Target, glutaredoxin: MSDVQEFIRETVTQHPVVLFMKGTAQFPQCGFSGKAIQILKSCGVKKLVTVNVLEDDEVRQGIKEFSSWPTIPQLYVAGEFIGGSDIMNEMNESGELKTLLEQSGATA

Starting binder, an 85-residue minibinder: GEYEELAREAREYKDIDDVAALILQFYERKYKDDPEIRRLVRREIFRLMERLEDEYDEDELDEAESIRIFERMFRRIERLIRRVQ

Co-folded model of the target and the binder:
Amino acid sequence: MSDVQEFIRETVTQHPVVLFMKGTAQFPQCGFSGKAIQILKSCGVKKLVTVNVLEDDEVRQGIKEFSSWPTIPQLYVAGEFIGGSDIMNEMNESGELKTLLEQSGATA
Amino acid sequence: GEYEELAREAREYKDIDDVAALILQFYERKYKDDPEIRRLVRREIFRLMERLEDEYDEDELDEAESIRIFERMFRRIERLIRRVQ
Repeated sequence: MSDVQEFIRETVTQHPVVLFMKGTAQFPQCGFSGKAIQILKSCGVKKLVTVNVLEDDEVRQGIKEFSSWPTIPQLYVAGEFIGGSDIMNEMNESGELKTLLEQSGATA
Repeated sequence: GEYEELAREAREYKDIDDVAALILQFYERKYKDDPEIRRLVRREIFRLMERLEDEYDEDELDEAESIRIFERMFRRIERLIRRVQ
């Protein structure tokens, strides 16, 4: 396992909710990342960890390999890859995302 | 139709990742009931992005480049899907 793959694994397992995104929660740099942040806020997430992939090209490429998912953003809950902005939106509309986040303890 | 609408939207993106996200969003929605096709599309996008990142400055596309990348990815994926159907 490469150093960047180990960093990603440790990050997603040590925090209940991690979003790999373009920009920061305060200043998203891409509409897809901005939408992901809006969805998580609407679900009441309290302890969100974000990783800004624009700051580190190894993480930007490494996260795509880690998940076998080619795009940004990427949401992880309780160490499991959930999806990108698309899947987050669908799960938010159905209520499944909020339920998942509550079960992980991220909204406490 | 759908192609023309996506092509217009692709012009707005200056980043290979975002053009890919647009295309992935379309196929994930279109093939909601076919996880095999969705997996195939993700794999092909991944492969195409690796090649495109060698050819372009991935974060500074002009409109013509964004459209060219969109057309290349869309055409390749459509061909791939037709072969498995």

The site on the target combined a basic cluster (Lys22, Arg60, Lys64), a largely nonpolar surface (Phe32, Trp69, Pro70, Thr71) and an acidic edge (Asp86, Glu90). The binder met the basic cluster with aspartates at and just before the start of helix 2, and covered the nonpolar surface mainly with helices 2 and 3. None of these binders was made or assayed; all structures and binding effects are predictions. Each round mutated the parent sequence, meaning the best binder up to that point.

Round 1 made p.Asp17Lys in helix 2, where the aspartate had formed salt bridges with target Lys22, Arg60 and Lys64. The mutation was predicted to strongly disfavor binding and was dropped. No reliable placement of the binder emerged, probably because a positive charge now faced a cluster of positive side chains.

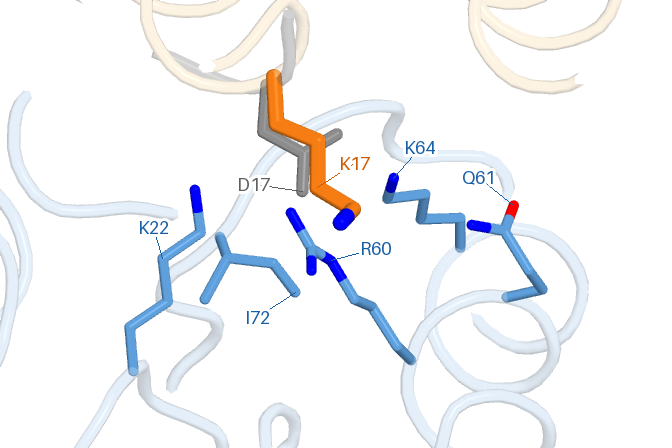
Binder p.Asp17Lys overlaid on the parent pose near target Lys22, Arg60 and Lys64, with the old side chain gray, the new one orange and target residues blue. Here and below, any dashes link polar atoms that lie close in one sampled model; the description keeps to bonds found in a majority of the models.

Round 2 tried p.Asp15Tyr, at a loop aspartate that had paired with target Lys22 and Arg60. Predicted binding went down sharply, and the parent sequence stood. The complex could not be modelled with confidence; a bulky, neutral ring presumably could not replace the carboxylate.

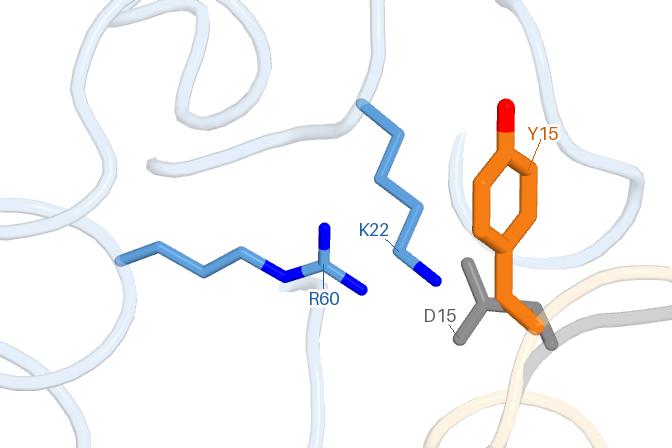
Binder p.Asp15Tyr with target Lys22 and Arg60.

Round 3 combined p.Asp17His, facing the target's basic cluster, with p.Arg42Val in helix 3, where the arginine had rested against target Trp69. The predicted effect on binding: a large impairment, so neither was kept. There was no dependable pose. Loss of the charge at binder position 17 was a plausible cause, though the mutations were not separated.

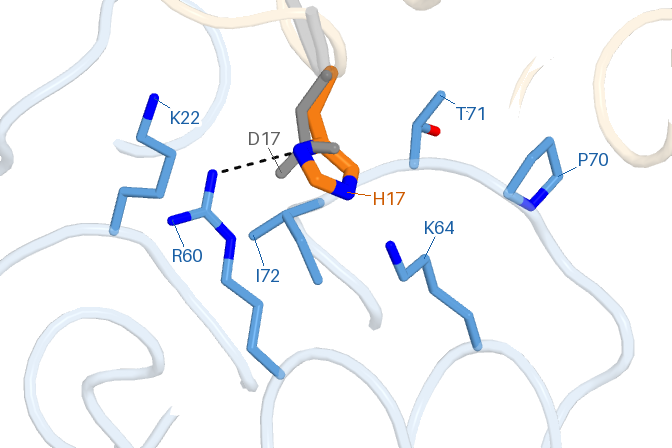
Binder p.Asp17His with target Lys22, Arg60 and Lys64.

Round 4 paired p.Leu22Ala in helix 2 with p.Lys32Glu in the following loop; the old residues had only grazed target Phe32 and Glu90, respectively. The pair was predicted to disfavor binding and was discarded. Neither new residue held a contact, and binder Phe46 lost target Ser68. Repulsion from target Glu90 or poorer packing around the alanine may have contributed.

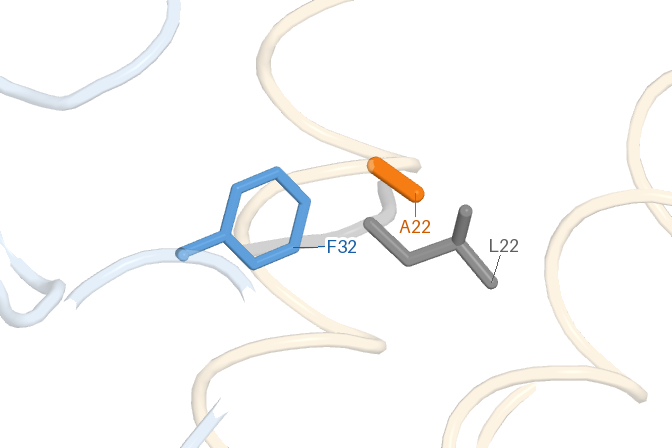
Binder p.Leu22Ala with target Phe32.

Round 5 introduced p.Asp18Arg in helix 2, replacing a salt-bridge partner of target Lys22. Modelled binding fell steeply, and the aspartate stayed. No trustworthy pose was found, which again suggested that the target's basic cluster repelled an added positive charge.

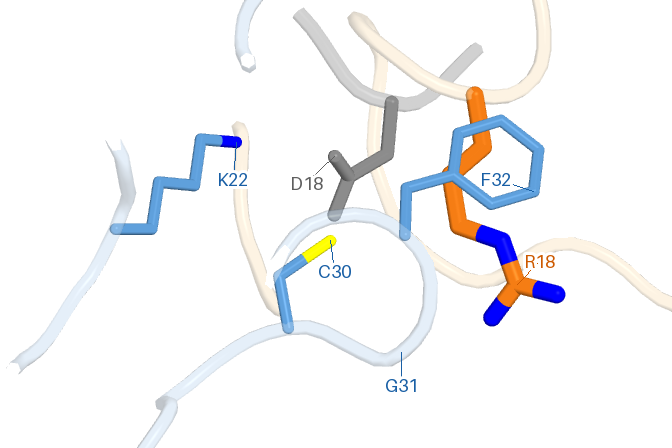
Binder p.Asp18Arg with target Lys22, Cys30 and Phe32.

Round 6 made p.Met49Gln in helix 3, where the methionine had lain against target Pro70. The computed verdict: a probable improvement, and the variant became the parent sequence. The glutamine hydrogen-bonded to the backbone of target Pro70, and binder Lys32 gained a salt bridge to target Glu90. The amide likely helped by offering, at a similar reach, a hydrogen-bond donor that methionine lacks.

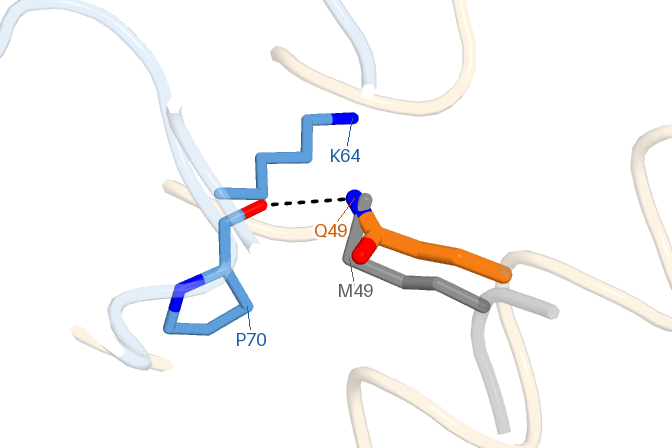
Binder p.Met49Gln with target Lys64 and Pro70.

Round 7 brought p.Leu22Ile and p.Glu28Arg into helix 2. The leucine had brushed target Phe32, and the glutamate target Trp69 and Asp86. Their predicted influence on binding was about neutral, and they were not adopted. The isoleucine remained marginal, while the arginine bridged to target Asp86 and Glu90 and touched target Ile87. Binder Gln25 and Phe46 gained contacts too, but binder Lys32 lost target Glu90, so the arginine may partly have displaced an existing interaction.

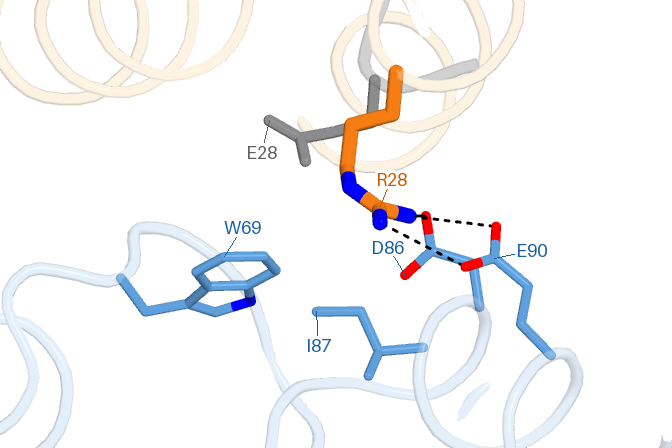
Binder p.Glu28Arg with target Trp69, Asp86, Ile87 and Glu90.

Round 8 tested p.Phe46Tyr in helix 3, at a ring seated against target Lys64, Ser68, Trp69 and Pro70. Predicted binding went down, so phenylalanine was retained. The tyrosine kept target Lys64 and hydrogen-bonded to target Glu65 but left the other residues, and binder Asp59 lost its bridge to target Arg60. Accommodating the hydroxyl apparently drew the ring away from more useful packing.

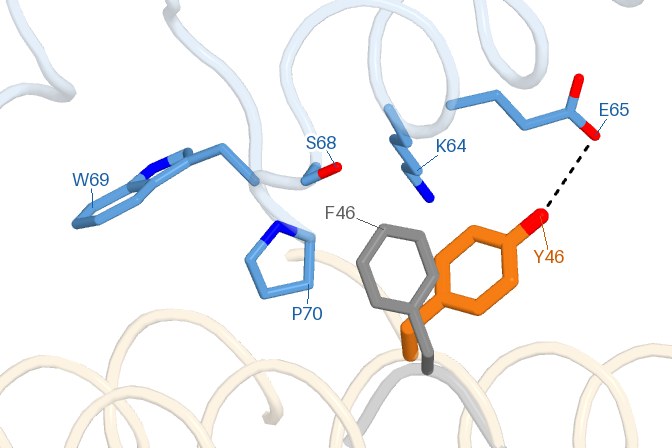
Binder p.Phe46Tyr with target Lys64, Glu65, Trp69 and Pro70.

Round 9 combined p.Asp17Glu and p.Ala21Thr in helix 2. The aspartate had engaged the target's basic cluster, and the alanine had touched target Phe32 and Thr71. The prediction for binding: a large improvement, and both entered the parent sequence. The glutamate kept the salt bridges and now lay along target Arg60 and Lys64 as well as Lys22; the threonine kept the alanine's partners. Binder Gln25 gained target Phe32 and a hydrogen bond to target Ser85, and binder Gln49 bonded to target Lys64, although binder Asp59 lost its bridge. A longer acid and a fuller fit at position 21 could both have helped, but neither was tested alone.

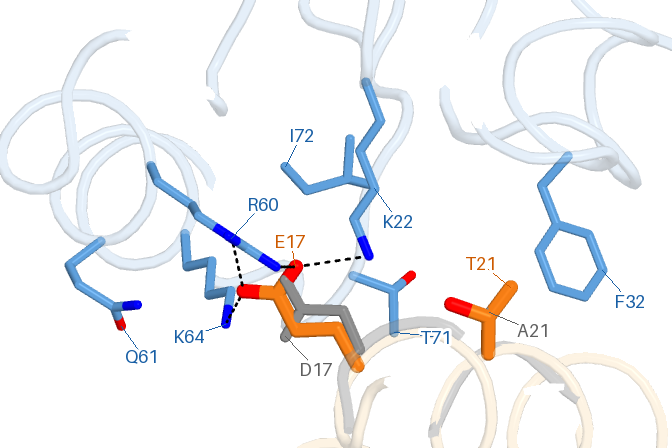
Binder p.Asp17Glu and p.Ala21Thr with target Lys22, Phe32, Arg60, Lys64 and Thr71.

Round 10 made p.Arg42Thr and p.Glu53Ser in helix 3. The arginine had covered target Trp69 and Pro70, while the glutamate had skimmed target Gln61 and Lys64. Together they were computed to disfavor binding and were set aside. The threonine reached only the proline, the serine made no lasting contact, and binder Leu24 lost target Thr71, though binder Asp59 regained its bridge. Threonine may have been too short to cover the tryptophan.

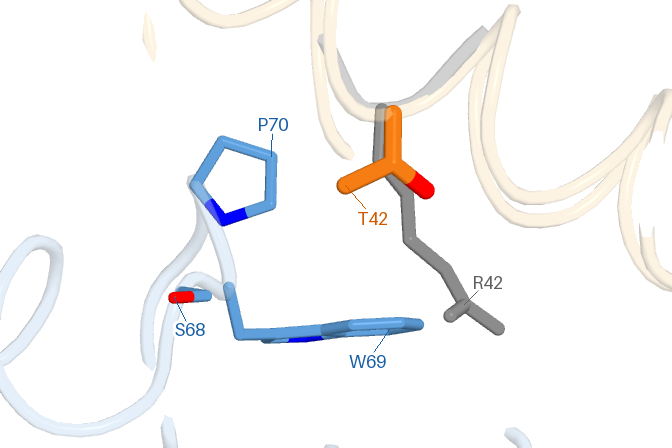
Binder p.Arg42Thr with target Ser68, Trp69 and Pro70.

Round 11 tried p.Glu17Asn and p.Asp18Met. The glutamate had spanned the target's basic cluster, and the aspartate had paired with target Lys22 while touching target Cys30 and Phe32. Expected binding dropped greatly, and the parent sequence was unchanged. No credible pose remained, probably because neutral side chains could not offset the cluster's charge.

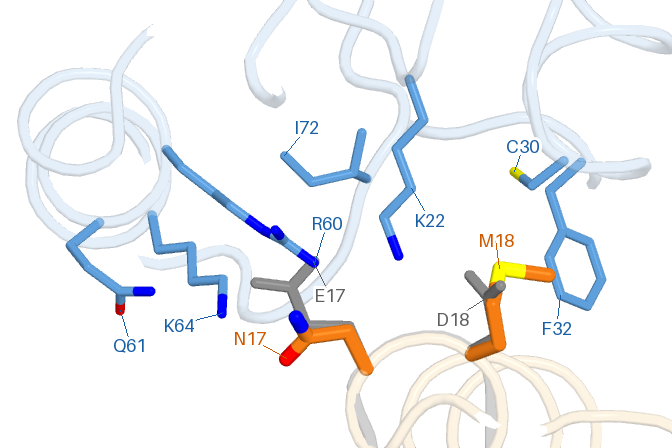
Binder p.Glu17Asn and p.Asp18Met overlaid on the parent pose near target Lys22, Phe32, Arg60 and Lys64.

Round 12 paired p.Tyr13Phe, at a loop residue against target Phe32, with p.Arg42Met, over target Trp69 and Pro70. The modelled result: a probable impairment, so neither was carried forward. Both new residues kept those partners, leaving the cause unclear. Elsewhere, binder Leu24 and Glu28 lost target Thr71 and Trp69, respectively, and binder Glu58 approached the like-charged target Asp57, which may have outweighed a restored bridge from binder Asp59.

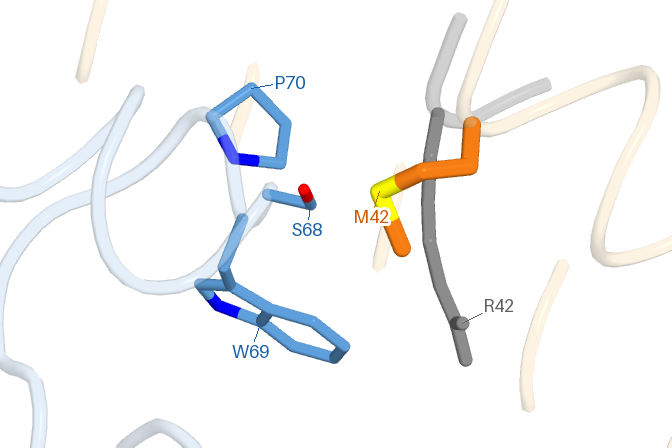
Binder p.Arg42Met with target Ser68, Trp69 and Pro70.

Round 13 introduced p.Lys32Arg, at a loop lysine with no persistent target contact in this parent sequence. It was predicted to have a roughly neutral influence on binding, and lysine stayed. The arginine found no stable partner either, consistent with a charge-preserving swap at the periphery.

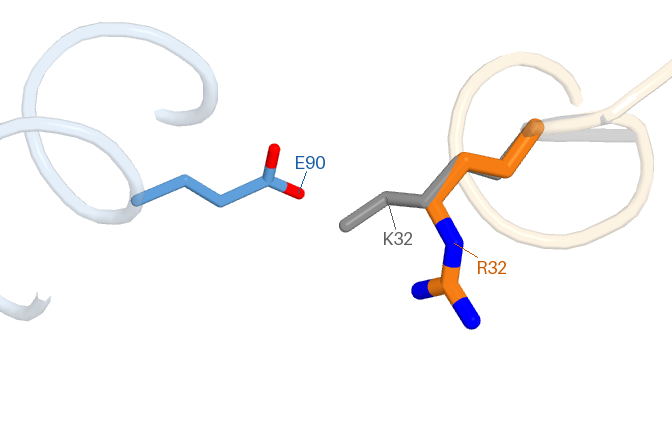
Binder p.Lys32Arg with target Glu90.

Round 14 combined p.Tyr13Met, p.Leu22Val and p.Ile81Val. The tyrosine had leaned on target Phe32, the leucine had scarcely reached it, and the isoleucine in helix 4 had held no target contact. Predicted binding went up, and all three joined the parent sequence. Each new residue behaved much like the old, while binder Glu17 lost its packing against target Lys64 but kept the salt bridge. The contacts did not explain the gain or single out a mutation.

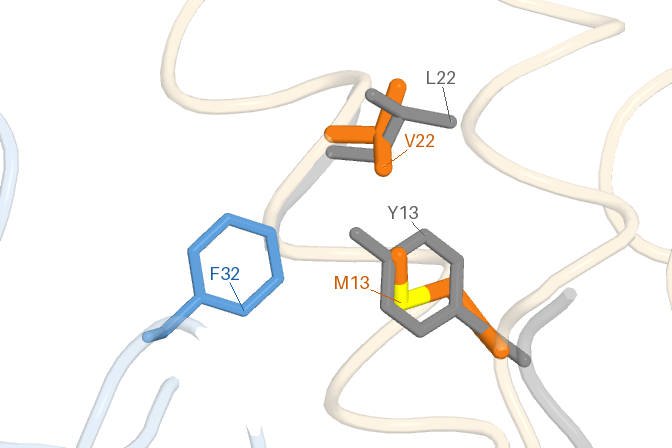
Binder p.Tyr13Met and p.Leu22Val with target Phe32.

Round 15 made p.Gln25Gly in helix 2, where the glutamine had touched target Phe32 and Asp86 and hydrogen-bonded to target Ser85. The computed effect on binding: a probable wash, and glutamine was kept. Glycine only brushed target Asp86 and binder Leu24 lost target Thr71, but binder Arg29 settled against that aspartate, perhaps compensating.

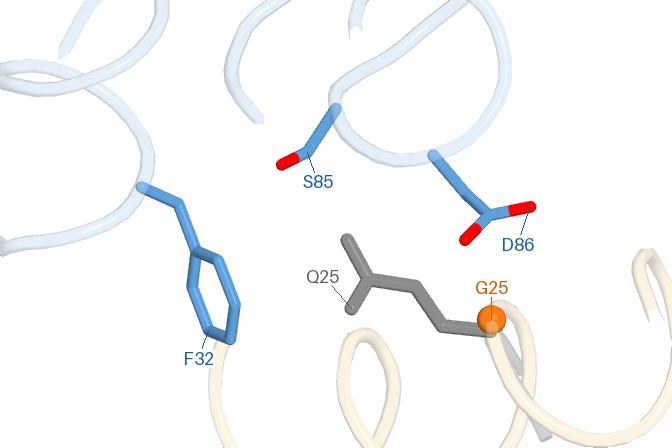
Binder p.Gln25Gly with target Phe32, Ser85 and Asp86.

Round 16 tested p.Glu12Gly in helix 1, p.Glu28Leu in helix 2 and p.Asp54Lys in helix 3. Only binder Glu28 had made a steady contact, with target Trp69. The set was predicted to strongly disfavor binding and was rejected. The leucine touched target Trp69 and Asp86, and contacts appeared elsewhere, but binder Asp18 lost target Cys30 and binder Leu24 lost target Pro70 and Thr71. A helix loosened by glycine, or less negative charge to attract the basic cluster, could have been responsible; no mutation was isolated.

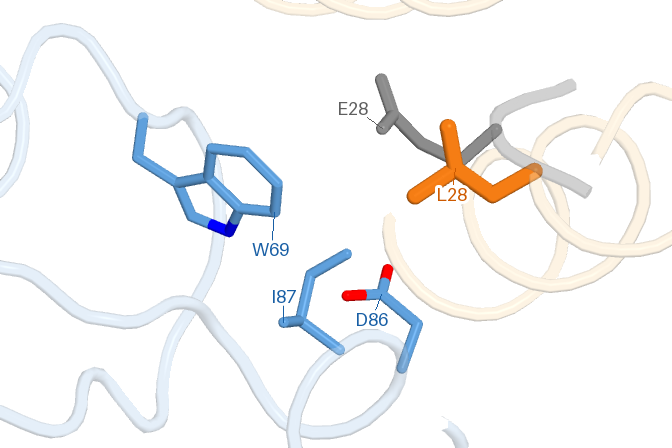
Binder p.Glu28Leu with target Trp69, Asp86 and Ile87.

The best design came from round 14 and was predicted to bind far better than the start. It carried p.Tyr13Met, p.Asp17Glu, p.Ala21Thr, p.Leu22Val, p.Met49Gln and p.Ile81Val.

Final binder: GEYEELAREAREMKDIEDVATVILQFYERKYKDDPEIRRLVRREIFRLQERLEDEYDEDELDEAESIRIFERMFRRIERLVRRVQ

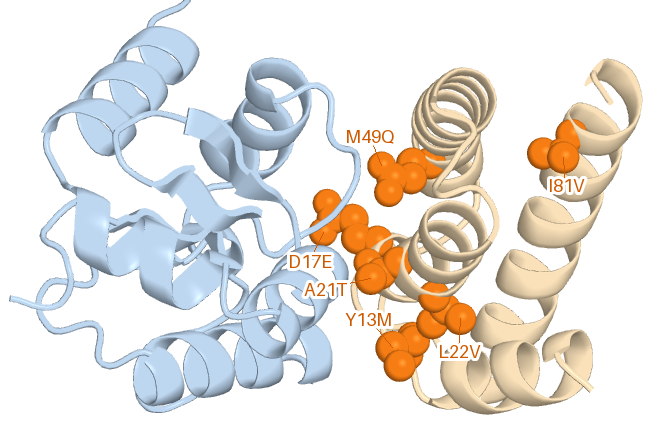
The whole final complex, with the target pale blue, the binder pale orange and side chains that differ from the start as orange spheres.

Above all, the predictions favored acids at binder positions 15, 17 and 18, facing target Lys22, Arg60 and Lys64. Every variant that neutralized or reversed any of them lost a reliable pose. The largest predicted gain came from glutamate at 17 together with threonine at 21, the latter against target Phe32 and Thr71.

Over target Trp69 and Pro70, the favored binder placed Leu24, the long side chain of Arg42, Ile45 and Phe46, with Gln49 supplying an amide for the target's backbone and Lys64. Tyrosine at binder position 46 was disfavored despite its new hydrogen bond. So was every variant replacing binder Arg42, although each carried a second mutation. Beside target Phe32, binder Met13 and Val22 were supported only as a set with Val81.

The target's acidic edge appeared less demanding: variants that added salt bridges from binder position 28 or removed the side chain at 25 left predicted binding about level. The models thus favored preserving the binder's acidic cluster and nonpolar packing over collecting extra contacts at the rim.